# Fitting an antibody to a lysine-rich face of a ribonuclease P protein

A surface crowded with lysines and arginines, with hydrophobic side chains exposed among them, poses a chemical problem: where should a binder offer a negative charge, where a neutral polar group, and where a nonpolar surface? Our target is the protein component of ribonuclease P from the Patescibacteria group, and our binder is an antibody Fv.

Target sequence: MLPKENRLRLDKDIKTLFAKGKGVFGVICGIKYRSNHLSVSRFAVVVGIKVSKKAVVRNRLRRQIRAMLRQELEHFRPGYDLMILVRPAAVNQTRDEIQTDLLKNLKKTPVL

Starting design: VH: EVQLQQSGAELVRPGALVKLSCKASGFTLRDSFIHWVKQRPEQGLELIGWIDPKDGETIYDPKFQDKASITADTSSNTAYLQLSSLTSEDTAVYYCARWVDFSLKYWGQGTTLTVSS VL: DIKMTQSPSSMSASLGESVTITCKASRDVFGFLSWYQQKPWKSPKTLIYYADNLEDGVPSRFSGSGSGQDYSLTISSLESDDTATYYCLQLFSELGTFGSGTKLELK

In silico complex, binder last:
């Protein structure tokens, strides 16, 4: 869904983002973010078991959020690692409600 | 065995400067994040700040930003906490701790600092 | 800034009782909360990490729970060795924040 260069995947980079990243607090999701010194911004989407015990629900949420990030890629500034942390409240929200919350909170980061 | 060995107790005068040490063994400091924690007598735990020894990046609680300086020397596997312009409010036990898996899993034994005239 | 409201500040309980200590964060900390036990003149000891994972070597009568802003530590069968002060710590924000602590005494 996201291009390979925009995917935050290495355990080392994810642990660094958790330890050193700044937080943005949303109703449906939270964001951890940090400068990365690369020519692109990279994203990880985290949907934990506490959001839903059903894998199909977690995978649907991941797909939806990755698609939203893909739609906005051309508007993102480069040079940031971001983690999108999905809250349990997301399960009962429409795609539009999730997108509104996500974009509102991304605008609080330097990436937009 | 992972250990954090802190320097011995300090008795210092007001206005002095002190540098406390925290030597790591059983792991490489470069690959860790080291937090410093203050505890005044009969009080709770306060985070002072932390360091990434790999690149020297530090974060401080604003309350300590003009009081504390955290450094690390990866060649000696040691982290340091420097406290300046000491007052009686700085009398406390100071801990170093290693961040692992979203907790402060390993703790030094603490260094008691007493600031007295 | 994330504020941690820990309660109660102190409590007394009898051997064999179950007790619960709570921490409320001013914002969602997404499970990045840990629990510590500190005995007099000792360094803190990790009990629970990532809200509900028991640290190796910690007795199973200790358990953590919660999500979002609300977290709890439960000791389900108090023993004399459990006399200590307990702290929560959130590590979601860049710096992290301790709760104010709960002093547990046995009757």
């Amino acid at each position: 869904m996201l291009p390979k260069e925009n995917r935050l995947r290495l355990d080392k980079d994810i642990k660094t983002l958790f330890a050193k990243g700044k937080g943005v607090f949303g109703v449906i999701c939270g964001i951890k973010y940090r400068s990365n010194h690369l020519s692109v911004s990279r994203f990880a989407v985290v949907v934990g078991i506490k959001v839903s015990k059903k894998a199909v629900v977690r995978n649907r949420l991941r797909r939806q959020i990755r698609a939203m990030l893909r739609q906005e890629l051309e508007h993102f500034r480069p040079g940031y690692d971001l983690m999108i942390l999905v809250r349990p409240a997301a399960v009962n929200q429409t795609r539009d409600e999730i997108q509104t919350d996500l974009l509102k909170n991304l605008k609080k980061t330097p990436v937009l | 065995e992972v250990q954090l060995q802190q320097s011995g107790a300090e008795l210092v005068r007001p206005g002095a400067l002190v540098k406390l040490s925290c030597k790591a063994s059983g792991f490489t400091l470069r690959d860790s994040f080291i937090h410093w924690v203050k505890q005044r007598p009969e009080q709770g735990l306060e985070l002072i700040g932390w360091i990434d020894p790999k690149d020297g990046e530090t974060i401080y609680d604003p309350k300590f930003q003009d009081k504390a300086s955290i450094t690390a020397d990866t060649s000696s596997n040691t982290a340091y906490l420097q406290l300046s312009s000491l007052t009686s409010e700085d009398t406390a036990v100071y801990y170093c701790a290693r961040w692992v898996d979203f907790s402060l899993k390993y703790w030094g034994q603490g260094t008691t600092l007493t600031v007295s005239s | 800034d994330i504020k941690m409201t820990q309660s109660p500040s102190s409590m007394s309980a009898s051997l064999g009782e179950s007790v619960t200590i709570t921490c409320k964060a001013s914002r969602d900390v997404f499970g990045f909360l840990s629990w510590y036990q500190q005995k007099p003149w000792k360094s803190p000891k990790t009990l629970i990490y990532y809200a509900d994972n028991l640290e190796d070597g910690v007795p199973s009568r200790f358990s953590g729970s919660g999500s979002g802003q609300d977290y709890s530590l439960t000791i389900s069968s108090l023993e004399s060795d459990d006399t200590a002060t307990y702290y929560c710590l959130q590590l979601f924000s860049e710096l992290g924040t301790f709760g104010s602590g709960t002093k547990l005494e046995l009757k």

Nothing here is measured at the bench, as both the structures and the changes in binding are computed. Binder residues carry H: or L: for the heavy or light chain and are numbered sequentially along each chain, while target residues have no prefix. Each candidate is compared with the baseline, the best design so far.

## 1. L:E94Q

Problem: What happens when a glutamate in CDR-L3 becomes its neutral amide?

Solution: Predicted binding is much stronger. L:Glu94 lies against Lys22 without forming a salt bridge. L:Gln94 keeps that contact, also rests on Lys20 and Gly21, and hydrogen-bonds to the Lys20 backbone at the end of a target helix. An amide can donate a hydrogen bond and a carboxylate cannot, which may explain the gain. This candidate becomes the baseline.

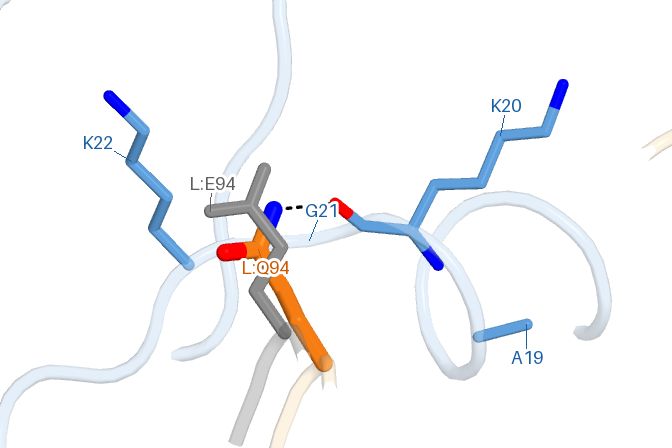
L:E94Q beside Lys20, Gly21 and Lys22, with the old side chain gray, the new one orange and target residues blue. These views use one predicted model apiece and draw its polar contacts as dashes; a bond that most other predictions lack is treated as absent in the text.

## 2. L:D28N

Problem: How does a similar acid-to-amide change fare in CDR-L1?

Solution: It is predicted to weaken binding greatly. L:Asp28 sits against Arg87, in a target loop, and forms a salt bridge with it, whereas L:Asn28 only grazes Arg87 and Phe25. Unlike the previous acid, this one has a salt-bridge partner, so its charge probably matters. The aspartate stays.

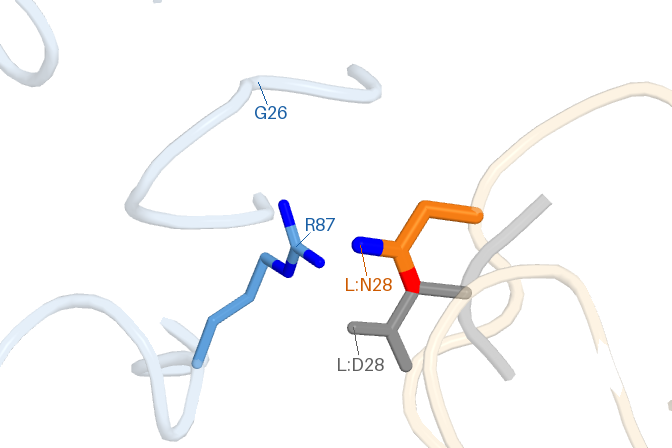
L:D28N with Gly26 and Arg87.

## 3. L:S93V

Problem: What does valine do in place of a CDR-L3 serine?

Solution: The mutation is predicted to be very damaging. L:Ser93 only brushes Lys32, and L:Val93 makes similarly faint contact with Lys32 and Phe25. Elsewhere, H:Phe33 gains contact with Thr16. These changes do not explain the loss, though a branched side chain might strain the loop. We keep serine.

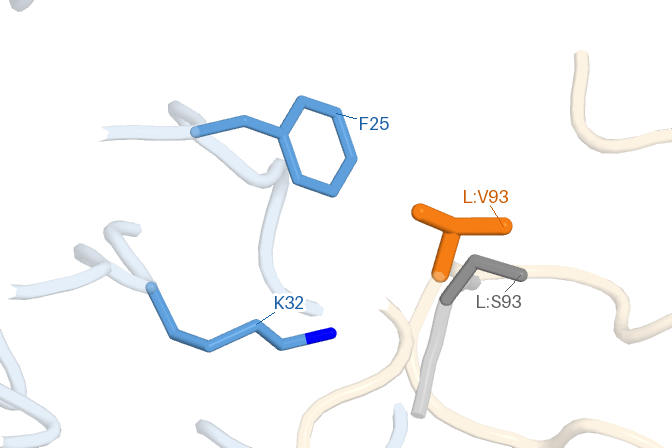
L:S93V with Phe25 and Lys32.

## 4. H:E57R

Problem: What follows from reversing a charge in CDR-H2?

Solution: Predicted binding is far weaker. H:Glu57 lies along Lys20 and forms salt bridges with both Lys20 and Arg34. The arginine candidate has no reliable modelled pose, so its contacts are unknown, but repulsion from those basic residues is a likely cause. The baseline stands.

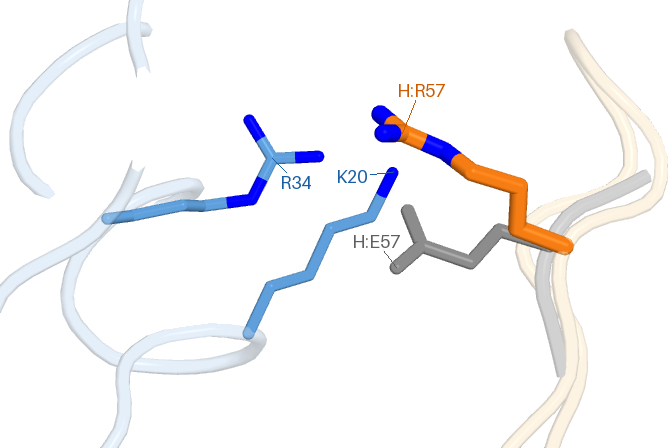
H:E57R, laid onto the earlier design's pose, with Lys20 and Arg34.

## 5. L:F30I

Problem: Suppose a CDR-L1 phenylalanine becomes isoleucine: what is the effect?

Solution: This is predicted to impair binding. L:Phe30 covers Gly30 and Leu85 on the target's strands, along with Arg87, while L:Ile30 reaches only Arg87. Packing is also lost between L:Asp28 and Arg87, and between L:Phe92 and Leu85. L:Tyr50 gains a backbone hydrogen bond with Lys50 and L:Phe92 meets Gly23, apparently without compensating. Phenylalanine remains.

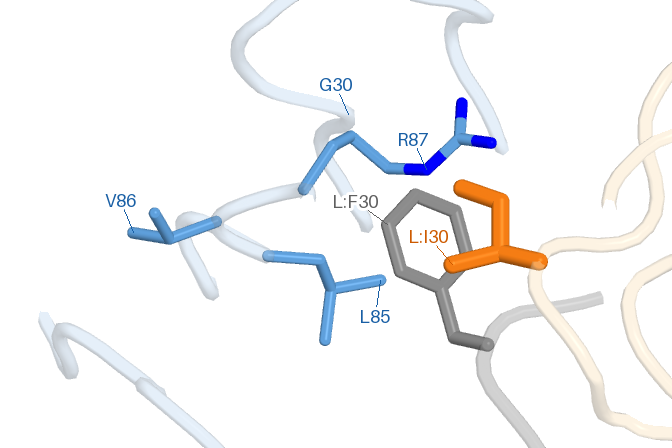
L:F30I with Gly30, Leu85 and Arg87.

## 6. L:Q94K

Problem: How does lysine compare with glutamine at position 94 of CDR-L3?

Solution: It is predicted to weaken binding sharply. L:Gln94 hydrogen-bonds to the Lys20 backbone and touches Lys20 through Lys22, but the lysine candidate cannot be placed with confidence. A positive charge between target lysines is plausibly unwelcome. Glutamine stays.

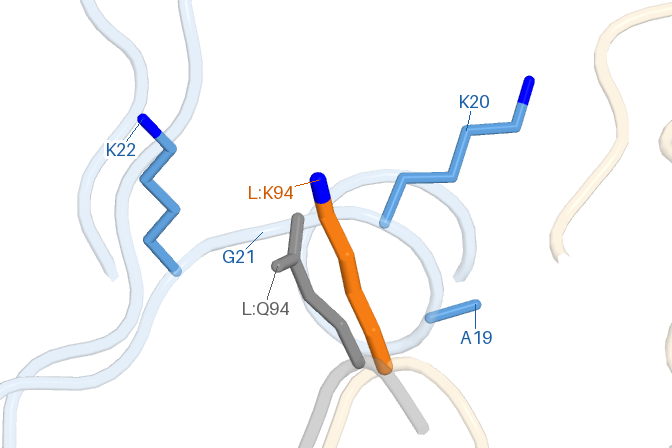
L:Q94K with Ala19, Lys20, Gly21 and Lys22.

## 7. L:F30L

Problem: What about leucine at position 30 of CDR-L1?

Solution: Predicted binding is weaker. L:Leu30 keeps the ring's contacts with Leu85 and Arg87 but misses Gly30. The shifts seen with isoleucine recur, including the lost packing by L:Asp28 and L:Phe92, and L:Tyr50 also leans on Lys50. Both aliphatic replacements lose Gly30, suggesting that a broad, flat ring suits the space left by a glycine. The baseline is unchanged.

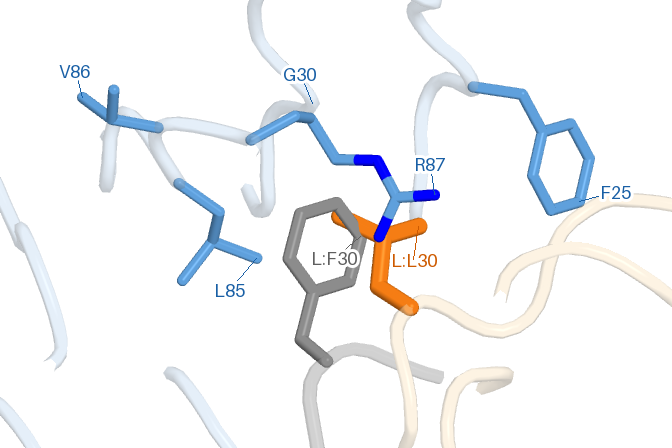
L:F30L with Phe25, Gly30, Leu85 and Arg87.

## 8. L:L91E

Problem: What comes of exchanging a CDR-L3 leucine for glutamate?

Solution: The mutation is predicted to impair binding severely. L:Leu91 makes only glancing contact with Phe18. L:Glu91 gains a backbone hydrogen bond with Lys32, but H:Trp50 loses contact with Ala19 and H:Asp55 loses its salt bridge to Lys20. A charge in this nonpolar position may unsettle the wider interface. We retain leucine.

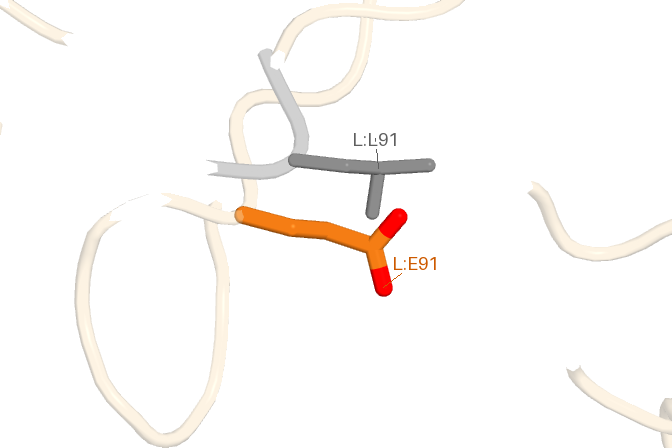
L:L91E, with no target residue close enough to be drawn.

## 9. L:F32M

Problem: How does methionine perform in place of another CDR-L1 phenylalanine?

Solution: Predicted binding is much weaker. L:Phe32 and L:Met32 both touch Phe18 on the target helix, so the contacts alone give no explanation. A rigid ring may simply fit that aromatic partner better than a flexible chain. Phenylalanine stays.

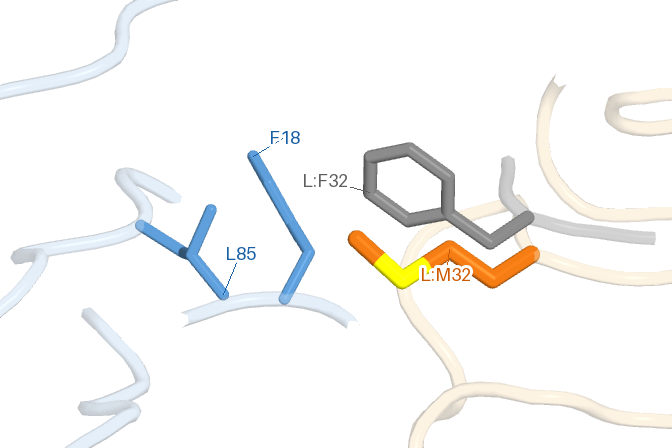
L:F32M with Phe18 and Leu85.

## 10. H:F102Y

Problem: What does adding a hydroxyl to a CDR-H3 ring do?

Solution: It is predicted to improve binding. H:Phe102 rests on Phe18, and H:Tyr102 preserves that contact while extending to Lys15, a turn away on the same helix. A ring with a polar tip seems well matched to a spot where an aromatic residue adjoins a lysine. This is the new baseline.

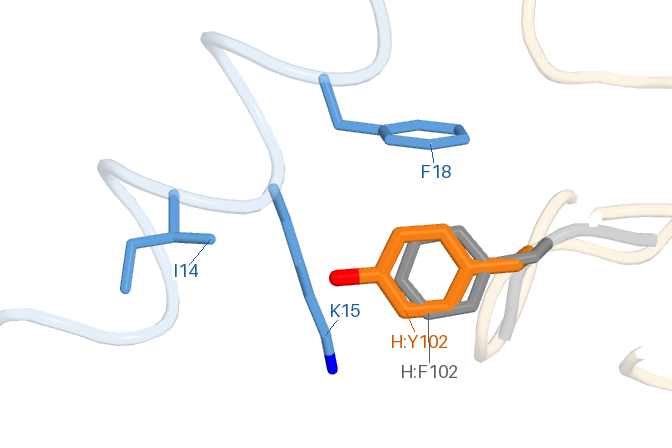
H:F102Y with Ile14, Lys15 and Phe18.

## 11. H:P53A

Problem: What happens if a CDR-H2 proline becomes alanine?

Solution: The change is predicted to be tolerated, leaving binding about the same. Neither residue is in consistent contact with the target, and the loop apparently manages without proline's rigidity. With no clear gain, the baseline keeps proline.

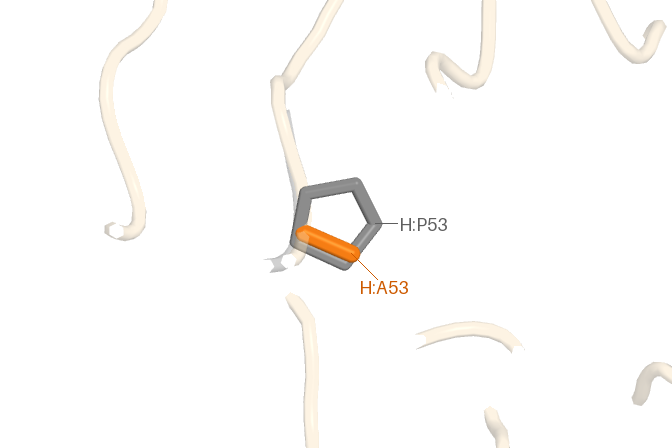
H:P53A, with no target residue near enough to show.

## 12. H:D101Q

Problem: How does glutamine fare in place of a CDR-H3 aspartate?

Solution: It is predicted to be highly damaging. In the baseline, H:Asp101 forms a salt bridge with Lys15. H:Gln101 has no lasting target contact, and H:Tyr102 loses Lys15 too. The acid may hold the lysine where the ring can meet it. Aspartate stays.

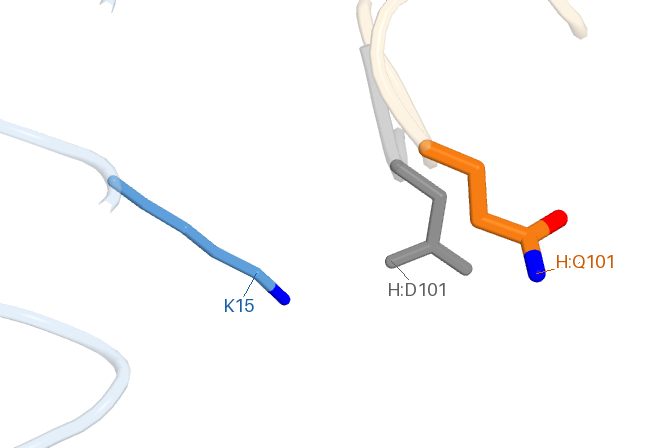
H:D101Q with Lys15.

## 13. L:Q94D

Problem: What does aspartate bring to position 94 of CDR-L3?

Solution: Predicted binding is far weaker. L:Gln94 contacts Lys20 and Gly21 and hydrogen-bonds to the Lys20 backbone, while the aspartate candidate yields no trustworthy pose. Glutamate, lysine and aspartate all trail glutamine, which suggests a need for a neutral hydrogen-bonding group despite the nearby lysines. We keep glutamine.

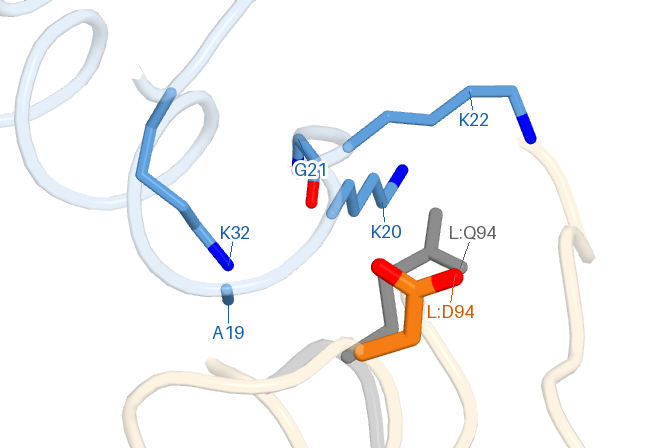
L:Q94D with Lys20, Gly21, Lys22 and Lys32.

## 14. L:Y50K

Problem: What is the effect of turning a CDR-L2 tyrosine into lysine?

Solution: The mutation is predicted to strengthen binding. Neither L:Tyr50 in the baseline nor L:Lys50 touches the target consistently, so the contacts do not account for the gain, and any effect may be indirect. This candidate becomes the baseline.

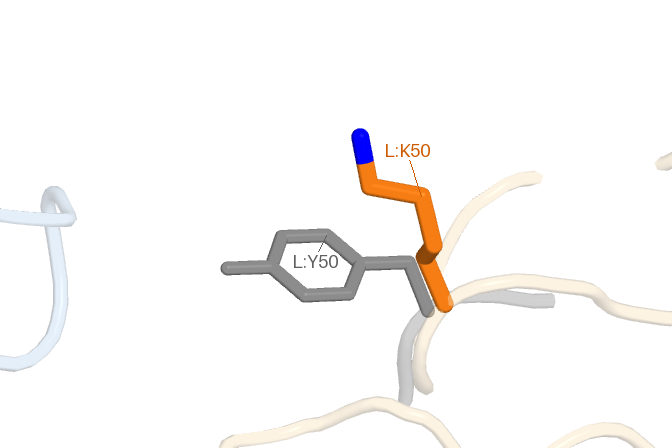
L:Y50K, with no target residue close enough to appear.

## 15. H:Y102F

Problem: With L:Lys50 in place, what happens when position 102 of CDR-H3 returns to phenylalanine?

Solution: Predicted binding is much weaker. H:Phe102 keeps Phe18 but gives up the tyrosine's contact with Lys15. H:Trp99 shifts from Lys15 and Phe18 to Ala19, H:Trp50 loses Ala19, and L:Gln94 regains Lys22. The hydroxyl appears to help seat CDR-H3 on the helix, consistent with candidate 10. Tyrosine stays.

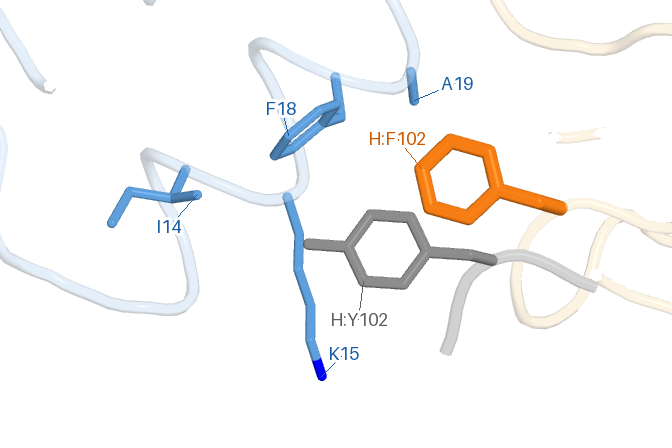
H:Y102F with Ile14, Lys15, Phe18 and Ala19.

## The final design

The best design is candidate 14, carrying L:E94Q + H:F102Y + L:Y50K. Its modelled interface is confident, and its predicted binding is much stronger than that of the starting design.

Final design: VH: EVQLQQSGAELVRPGALVKLSCKASGFTLRDSFIHWVKQRPEQGLELIGWIDPKDGETIYDPKFQDKASITADTSSNTAYLQLSSLTSEDTAVYYCARWVDYSLKYWGQGTTLTVSS VL: DIKMTQSPSSMSASLGESVTITCKASRDVFGFLSWYQQKPWKSPKTLIYKADNLEDGVPSRFSGSGSGQDYSLTISSLESDDTATYYCLQLFSQLGTFGSGTKLELK

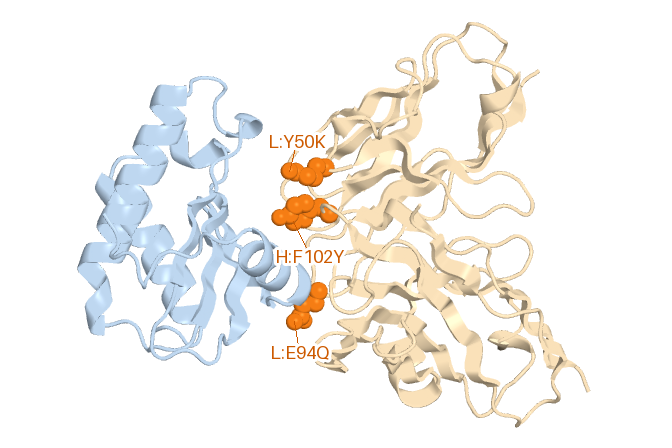
The whole final complex, with the target pale blue, the binder pale orange and side chains that differ from the start as orange spheres.

## What this target wants

The predictions favor acids that meet a specific basic partner: L:Asp28 with Arg87, H:Glu57 with Lys20 and Arg34, and H:Asp101 with Lys15. H:Asp52 and H:Asp55 also pair with Lys20, and L:Asp52 with Lys50, though these acids go untested.

They favor aromatic rings over the hydrophobic patches: L:Phe30 by Phe25 and Leu85, L:Phe32 on Phe18, and H:Tyr102 across Phe18 and Lys15. L:Phe92, H:Trp99, H:Trp50 and H:Phe33 add further modelled packing. At the helix end, the preferred partner for the Lys20 backbone is the neutral amide of L:Gln94. L:Lys50 is favored too, for unclear reasons.

The predictions argue against neutralizing or reversing paired acids, replacing the CDR-L1 rings with nonaromatic chains, removing the H:Tyr102 hydroxyl, or putting valine at L:93. They also disfavor either charge at L:94 and glutamate at L:91, so even on this basic surface, the computed value of an acid depends on exactly where it sits.